Side-chain replacements in a nanobody directed at a HicB-like antitoxin protein

The starting design was a 119-residue nanobody (VHH) for which modeling found no well-defined position on its target, a HicB-like antitoxin domain-containing protein from Chloroflexota. All structures and binding outcomes described here were computed, not measured, and should be read as predictions.

Target sequence: MRRIIIHRSDPDEEVPYWVECPSLGIASMGESIDDAIRMIREAIALHIEDLIAHGEPVPPPDSASIPAEQSLVVDA

Starting nanobody sequence: EVQLVESGGGLVQAGGSLRLFCAASGFTVSSNEMAWLRQAPGKRREWVALISTPGLPQYAKSVKDRFTISRDNAKNTVSLQMNSLKPEDTAIYFCAKVDFSSGPRFDSWGQGTQVTVSS

The predicted pose of the binder on its target:
């Protein structure tokens, strides 16, 4: 279970939404909020698998301070 | 220092295929999020495809299932296989490094490669 932050991009950016997972230091983007959430869930799963495969520590879900913004919890 | 050089563009009939190449120098493609962008005449630059550091591809809806992004870590290159091309795919295509530090920023330094799809 990890928190994500959904951001709306500036109007002149190439994608309308981006999303970050602060505990893992990764991000994704999408043409809709649903696309961005789907992509960050997949990216979280792959990043954790990659950390484990390389013998690196997996940061705990609460290892990042998240300011008061749109913050969601995803199962990944 | 940091360079991205796009190639492989050309003129193709609708329904045809092209493969674009991006040669990177000054940094390692496997350690970065890499993307393809495109810009048609009179339009804003738009995102086409992305490949993440662990190798997860993402595609814009308009190209999903027709385009495939890949990379060759040994040659330090990124490729875009474009199938079932349509006239609306006509654009200059750019390779970019993606920086998420304060939102997705597409750092494109190359001249791009022109893709023209005739009907």
């Amino acid at each position: 279970m990890r928190r994500i932050i959904i951001h709306r991009s500036d109007p002149d950016e190439e994608v309308p939404y981006w999303v970050e997972c602060p505990s893992l230091g990764i991000a994704s983007m999408g043409e809709s909020i649903d696309d961005a959430i789907r992509m960050i869930r997949e990216a979280i799963a792959l990043h954790i698998e990659d950390l484990i495969a390389h013998g690196e520590p997996v940061p705990p879900p609460d290892s990042a301070s998240i300011p008061a913004e749109q913050s969601l919890v995803v199962d990944a | 220092e940091v360079q991205l050089v796009e190639s492989g563009g050309g003129l193709v009939q609708a329904g045809g295929s092209l493969r674009l190449f991006c040669a990177a120098s000054g940094f390692t493609v496997s350690s970065n999020e890499m993307a393809w962008l495109r810009q048609a005449p009179g339009k804003r630059r738009e995102w086409v495809a992305l490949i993440s550091t662990p190798g997860l591809p993402q595609y814009a809806k308009s190209v999903k299932d027709r385009f495939t992004i890949s990379r060759d870590n040994a040659k330090n290159t990124v490729s875009l296989q474009m199938n079932s091309l349509k006239p609306e795919d006509t654009a200059i295509y750019f390779c970019a490094k993606v920086d998420f530090s304060s939102g997705p920023r597409f750092d494109s330094w190359g001249q791009g490669t022109q893709v023209t799809v005739s009907s």

Residues were numbered sequentially along each chain, not by an antibody scheme. Every replacement was made in the binder, and each candidate was built on and compared with the working design, the best obtained up to that point.

Candidate 1 combined S102R and P104V in CDR3, and the pair seemed inconsequential for predicted binding. Adding a positive charge and removing a rigid proline left the binder's placement uncertain, and the starting design was retained.

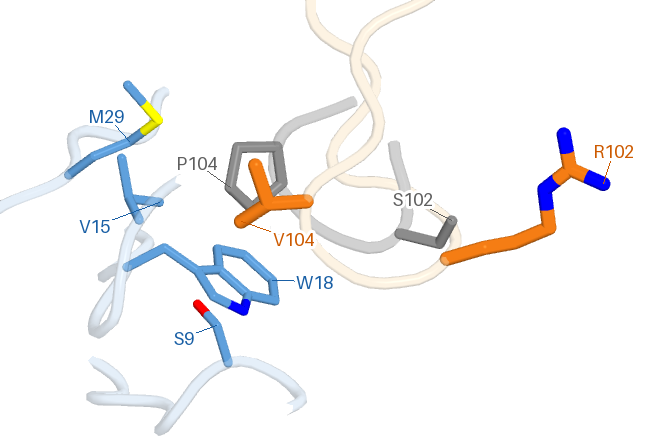
S102R and P104V with target S9, V15, W18 and M29, showing old side chains in gray, new ones in orange and target residues in blue. Here and below, any dashes link polar atoms that lie close in one sampled model; the text follows the consensus of the predictions, so the two can differ.

Candidate 2 modified CDR3 through F106W, and its computed affinity held about steady. The larger aromatic ring brought no defined binding mode and was not kept.

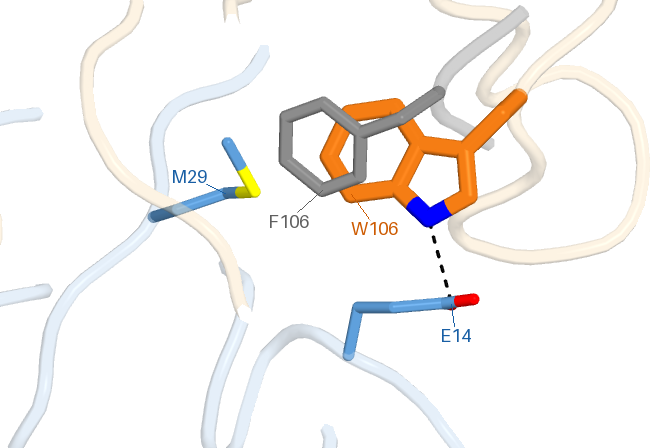
F106W with target E14 and M29.

In silico, the affinity of candidate 3, the S102D variant, was on par with the working design. Like the earlier arginine, an acidic side chain here left the complex unresolved, and it was set aside.

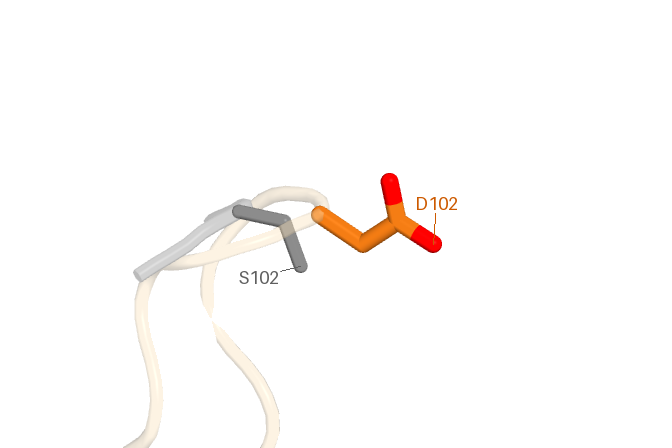
S102D, with no target residue near enough to be drawn.

With Q58Y in CDR2 and P104Y in CDR3, candidate 4 was expected to bind less avidly. Neither it nor the working design could be placed reliably, so contacts could not explain the loss.

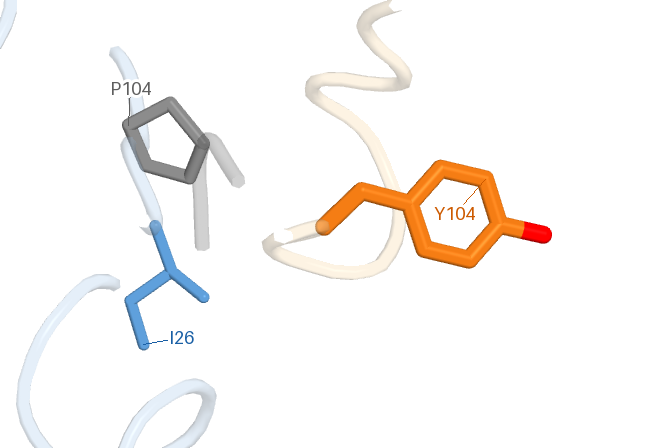
P104Y with target I26, the previous binder superimposed on the new pose.

Candidate 5, carrying S102E and F106R, looked like a worse binder than the working design in the models. It put two charges into CDR3, one in place of an aromatic ring, but without a dependable structure the cause remained open.

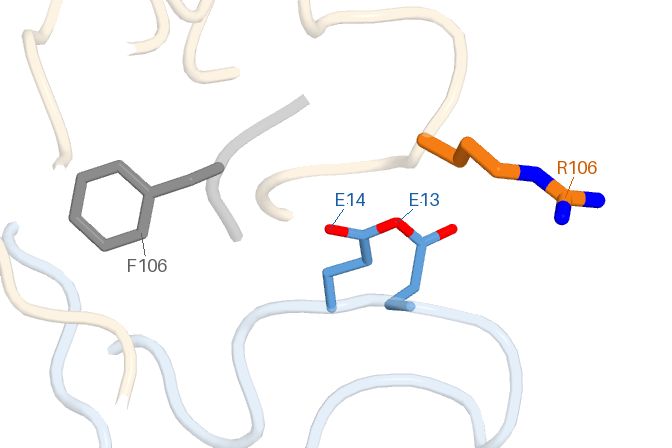
F106R with target E13 and E14, the previous binder superimposed on the new pose.

In candidate 6, L50K in CDR2 and G103R in CDR3 seemed to make little difference to predicted binding. The two basic side chains did not settle the binder's orientation, and the starting sequence remained the working design.

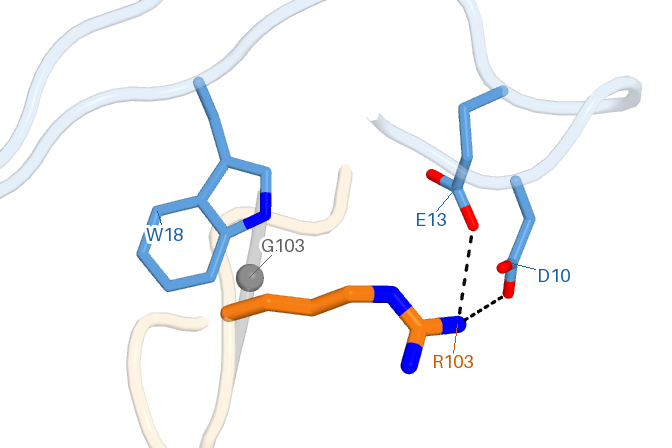
G103R with target D10, E13 and W18.

Candidate 7 was altered through Q58N and F106Y, and its modeled affinity stayed roughly level. These conservative changes, a shorter amide side chain and an added ring hydroxyl, gave no trustworthy interface and were dropped.

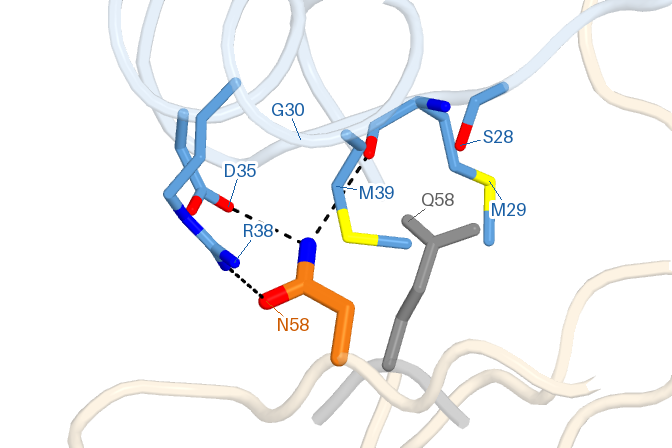
Q58N with target S28, M29, G30, D35, R38 and M39.

For candidate 8, the L50W and P104M variant, computed affinity improved over the working design. The binder now took up a defined position, with its W50 lying against target A27, S28 and M29 and its M104 against target W18. These target residues all belong to strands, and the broad indole and flexible methionine probably supplied nonpolar surface suited to covering them. Their separate contributions were unknown, and both were carried forward.

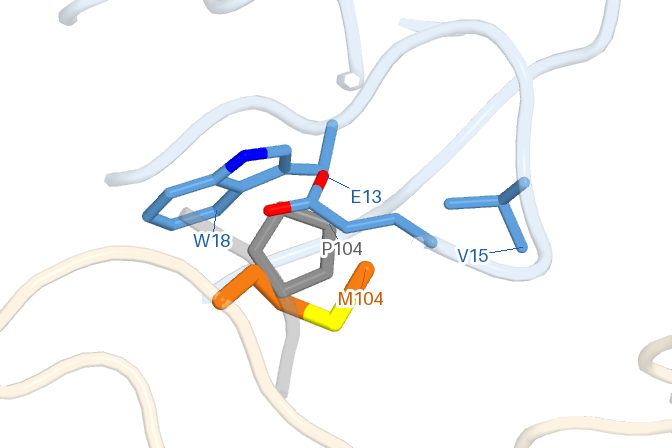
P104M with target E13, V15 and W18, the previous binder superimposed on the new pose.

With Q58G and F106M, candidate 9 was predicted to hold the target less tightly. Binder Q58 had hydrogen-bonded to the backbone of target M29 and rested against M29 and M39, while binder F106 had contacted target E14. After the replacements the placement became uncertain again. Loss of the glutamine's hydrogen bond, the aromatic ring or both may have been responsible.

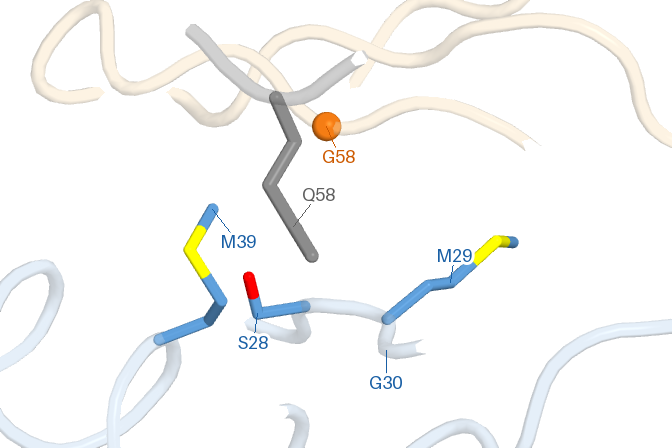
Q58G with target S28, M29, G30 and M39.

Candidate 10, with F100V and G103I in CDR3, looked computationally like a poorer binder than the working design. Binder F100 had covered target W18, G25, I26 and A27, whereas binder G103 only grazed W18. The variant had no well-defined binding mode. Valine may have been too small to replace the ring, or isoleucine too bulky for the glycine's place in the loop.

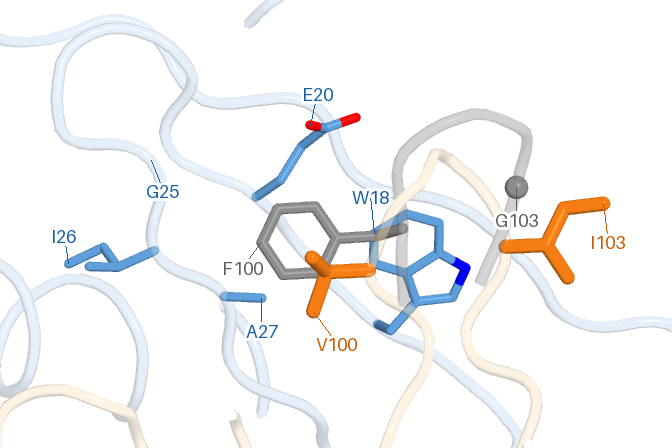
F100V and G103I with target W18, E20, G25, I26 and A27.

Candidate 11 placed E33Y in CDR1, which seemed highly favorable to predicted binding. The glutamate had simply rested against target A27, whereas the tyrosine hydrogen-bonded to that residue's backbone. A neutral ring with a hydroxyl plausibly suited this largely nonpolar strand better than a carboxylate, which is costly to bury.

The binder also shifted, so the gain may have extended beyond one bond. Its framework W47 moved from target E14 and V15 to M39, its L37 met target E14, and its L56 reached target H47, while its P54 left target L46. E33Y joined the working design.

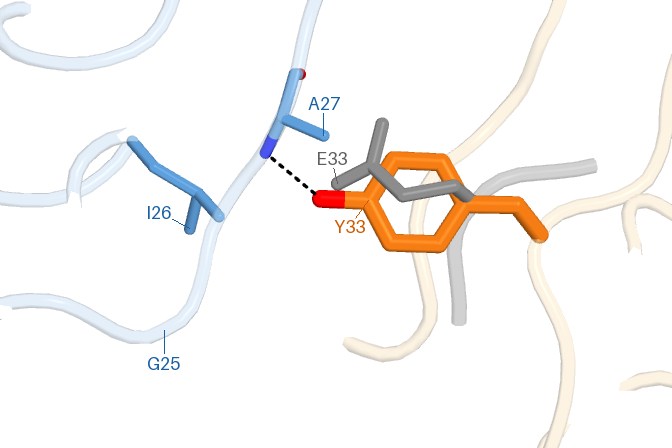
E33Y with target G25, I26 and A27.

Candidate 12 changed CDR2 through W50Y and Q58Y, and its predicted affinity fell sharply. Binder W50 had spanned target A27, S28 and M29, whereas Y50 bonded to the M29 backbone and touched M29 and M39. Binder Q58 had hydrogen-bonded to target S28, E42 and the M39 backbone while lying against M39 and A43. Y58 instead contacted target G30, D35 and M39, with hydrogen bonds to D35 and the E31 backbone.

The pose moved as well. Binder Y33 gained contact with target A27, but binder W47 slid from target M29 and M39 back to E14 and V15, and binder L56 lost target H47. The new hydrogen bonds apparently did not make up for the arrangement they displaced.

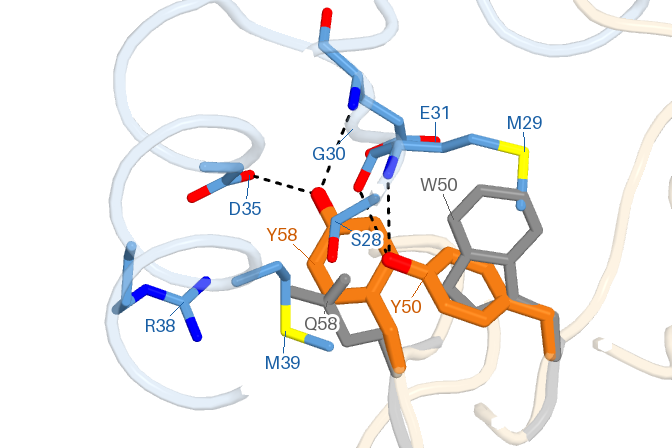
W50Y and Q58Y with target S28 to E31, D35, R38 and M39, the previous binder superimposed on the new pose.

In silico, candidate 13, bearing P54H in CDR2 and D107L in CDR3, improved in affinity over the working design. Binder P54 had only brushed the helical target residues H47 and D50, whereas H54 sat against H47, possibly benefiting from contact between the two rings. Binder position 107 made no consistent target contact before or after, although removing a negative charge could have helped indirectly at a site rich in acidic residues. Neither replacement was tested alone, and both were kept.

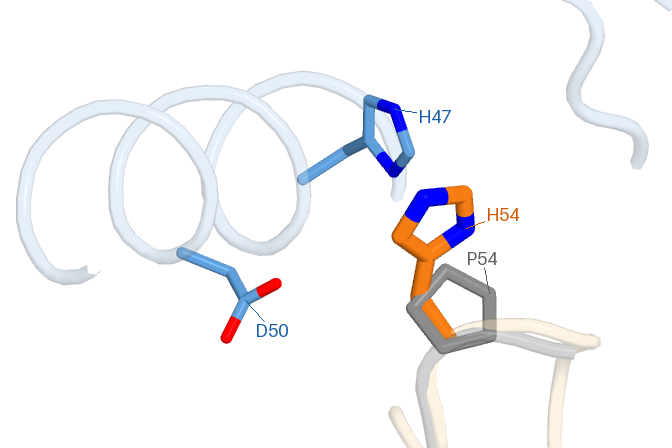
P54H with target H47 and D50.

With F100I, candidate 14 was expected to bind far less avidly. The phenylalanine had lain against target W18 and A27, but isoleucine kept no stable contact, and a new one between binder F106 and target M29 did not compensate. Consistent with the earlier valine variant, this suggested that the site called for the reach and flat face of a ring, beyond hydrophobicity alone.

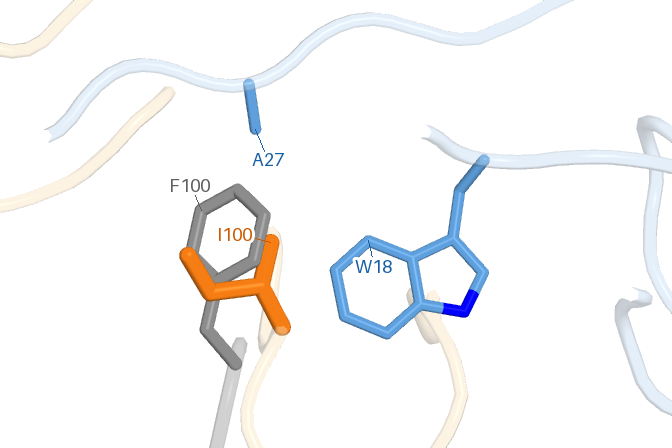
F100I with target W18 and A27.

Candidate 15, the Y33W variant, looked like a weaker binder than the working design when modeled. Tryptophan leaned on target I26 and A27 but lacked the tyrosine's hydrogen bond to the A27 backbone. Glutamate had also lacked that bond, so the tyrosine's advantage probably depended on it.

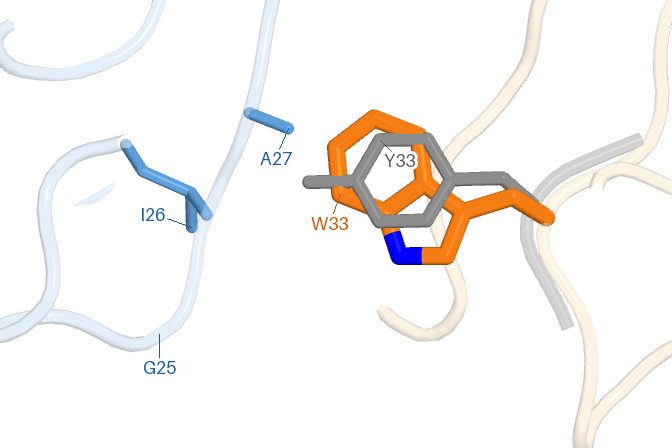
Y33W with target G25, I26 and A27.

Candidate 16 introduced W50Y and Q58Y into the working design that now held H54 and L107, and the pair seemed strongly unfavorable to predicted binding. Binder Y50 again exchanged target A27 and S28 for M39 and a bond to the M29 backbone. Binder Y58 gave up the glutamine's hydrogen bonds and bonded to target D35. In the binder's framework, W47 left target M29 and M39 for E14, V15 and E31, and R44 lost its bond to the target E13 backbone. The repeated loss pointed to the importance of W50, Q58 or both.

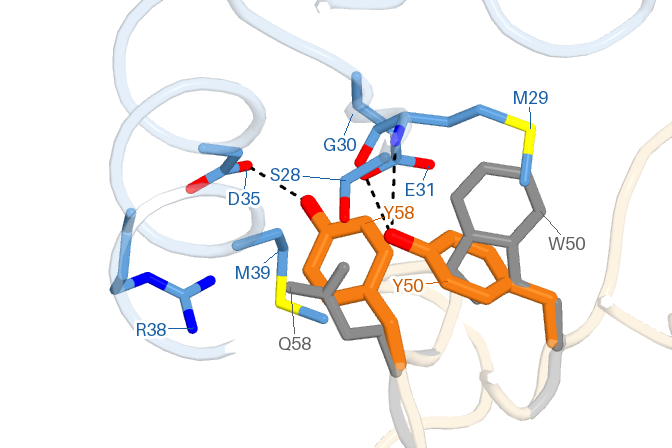
W50Y and Q58Y with target S28 to E31, D35, R38 and M39, the previous binder overlaid on the new pose.

The best design overall was candidate 13, which carried E33Y, L50W, P54H, P104M and D107L. It had a confidently modeled interface and was predicted to bind far better than the starting nanobody.

Final sequence: EVQLVESGGGLVQAGGSLRLFCAASGFTVSSNYMAWLRQAPGKRREWVAWISTHGLPQYAKSVKDRFTISRDNAKNTVSLQMNSLKPEDTAIYFCAKVDFSSGMRFLSWGQGTQVTVSS

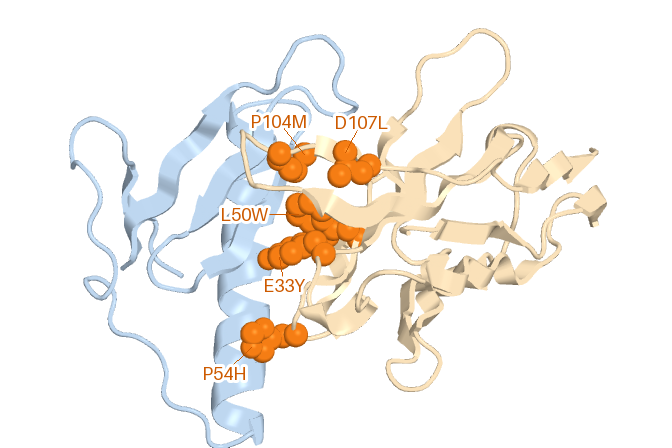
The final complex, with the target in pale blue, the binder in pale orange and side chains that differ from the start as orange spheres.

The predictions favored a binder that covered the target's strands with well-matched aromatic side chains: tyrosine at 33 to bond with the target A27 backbone, phenylalanine at 100 against target W18 and A27, and tryptophan at 50 across target A27 to M29. Methionine at 104 added contact with target W18, and glutamine at 58 linked target S28 to the helical M39 and E42. Along that helix, binder W47 met target M39, binder K64 formed a salt bridge with target E42, and binder H54 and L56 lay against the region around target H47. The target's acidic loop was met by basic residues, with binder R45 pairing with target E14, binder R105 with target D10 and E13, and binder R44 bonding to the target E13 backbone. Binder L37 and F106 also rested on target E14. The framework residues, L56 and R105 were never varied, so their value was inferred from contacts alone. The predictions argued against branched aliphatic residues at 100, glutamate or tryptophan at 33, tyrosines at 50 and 58 together, and Q58G combined with F106M.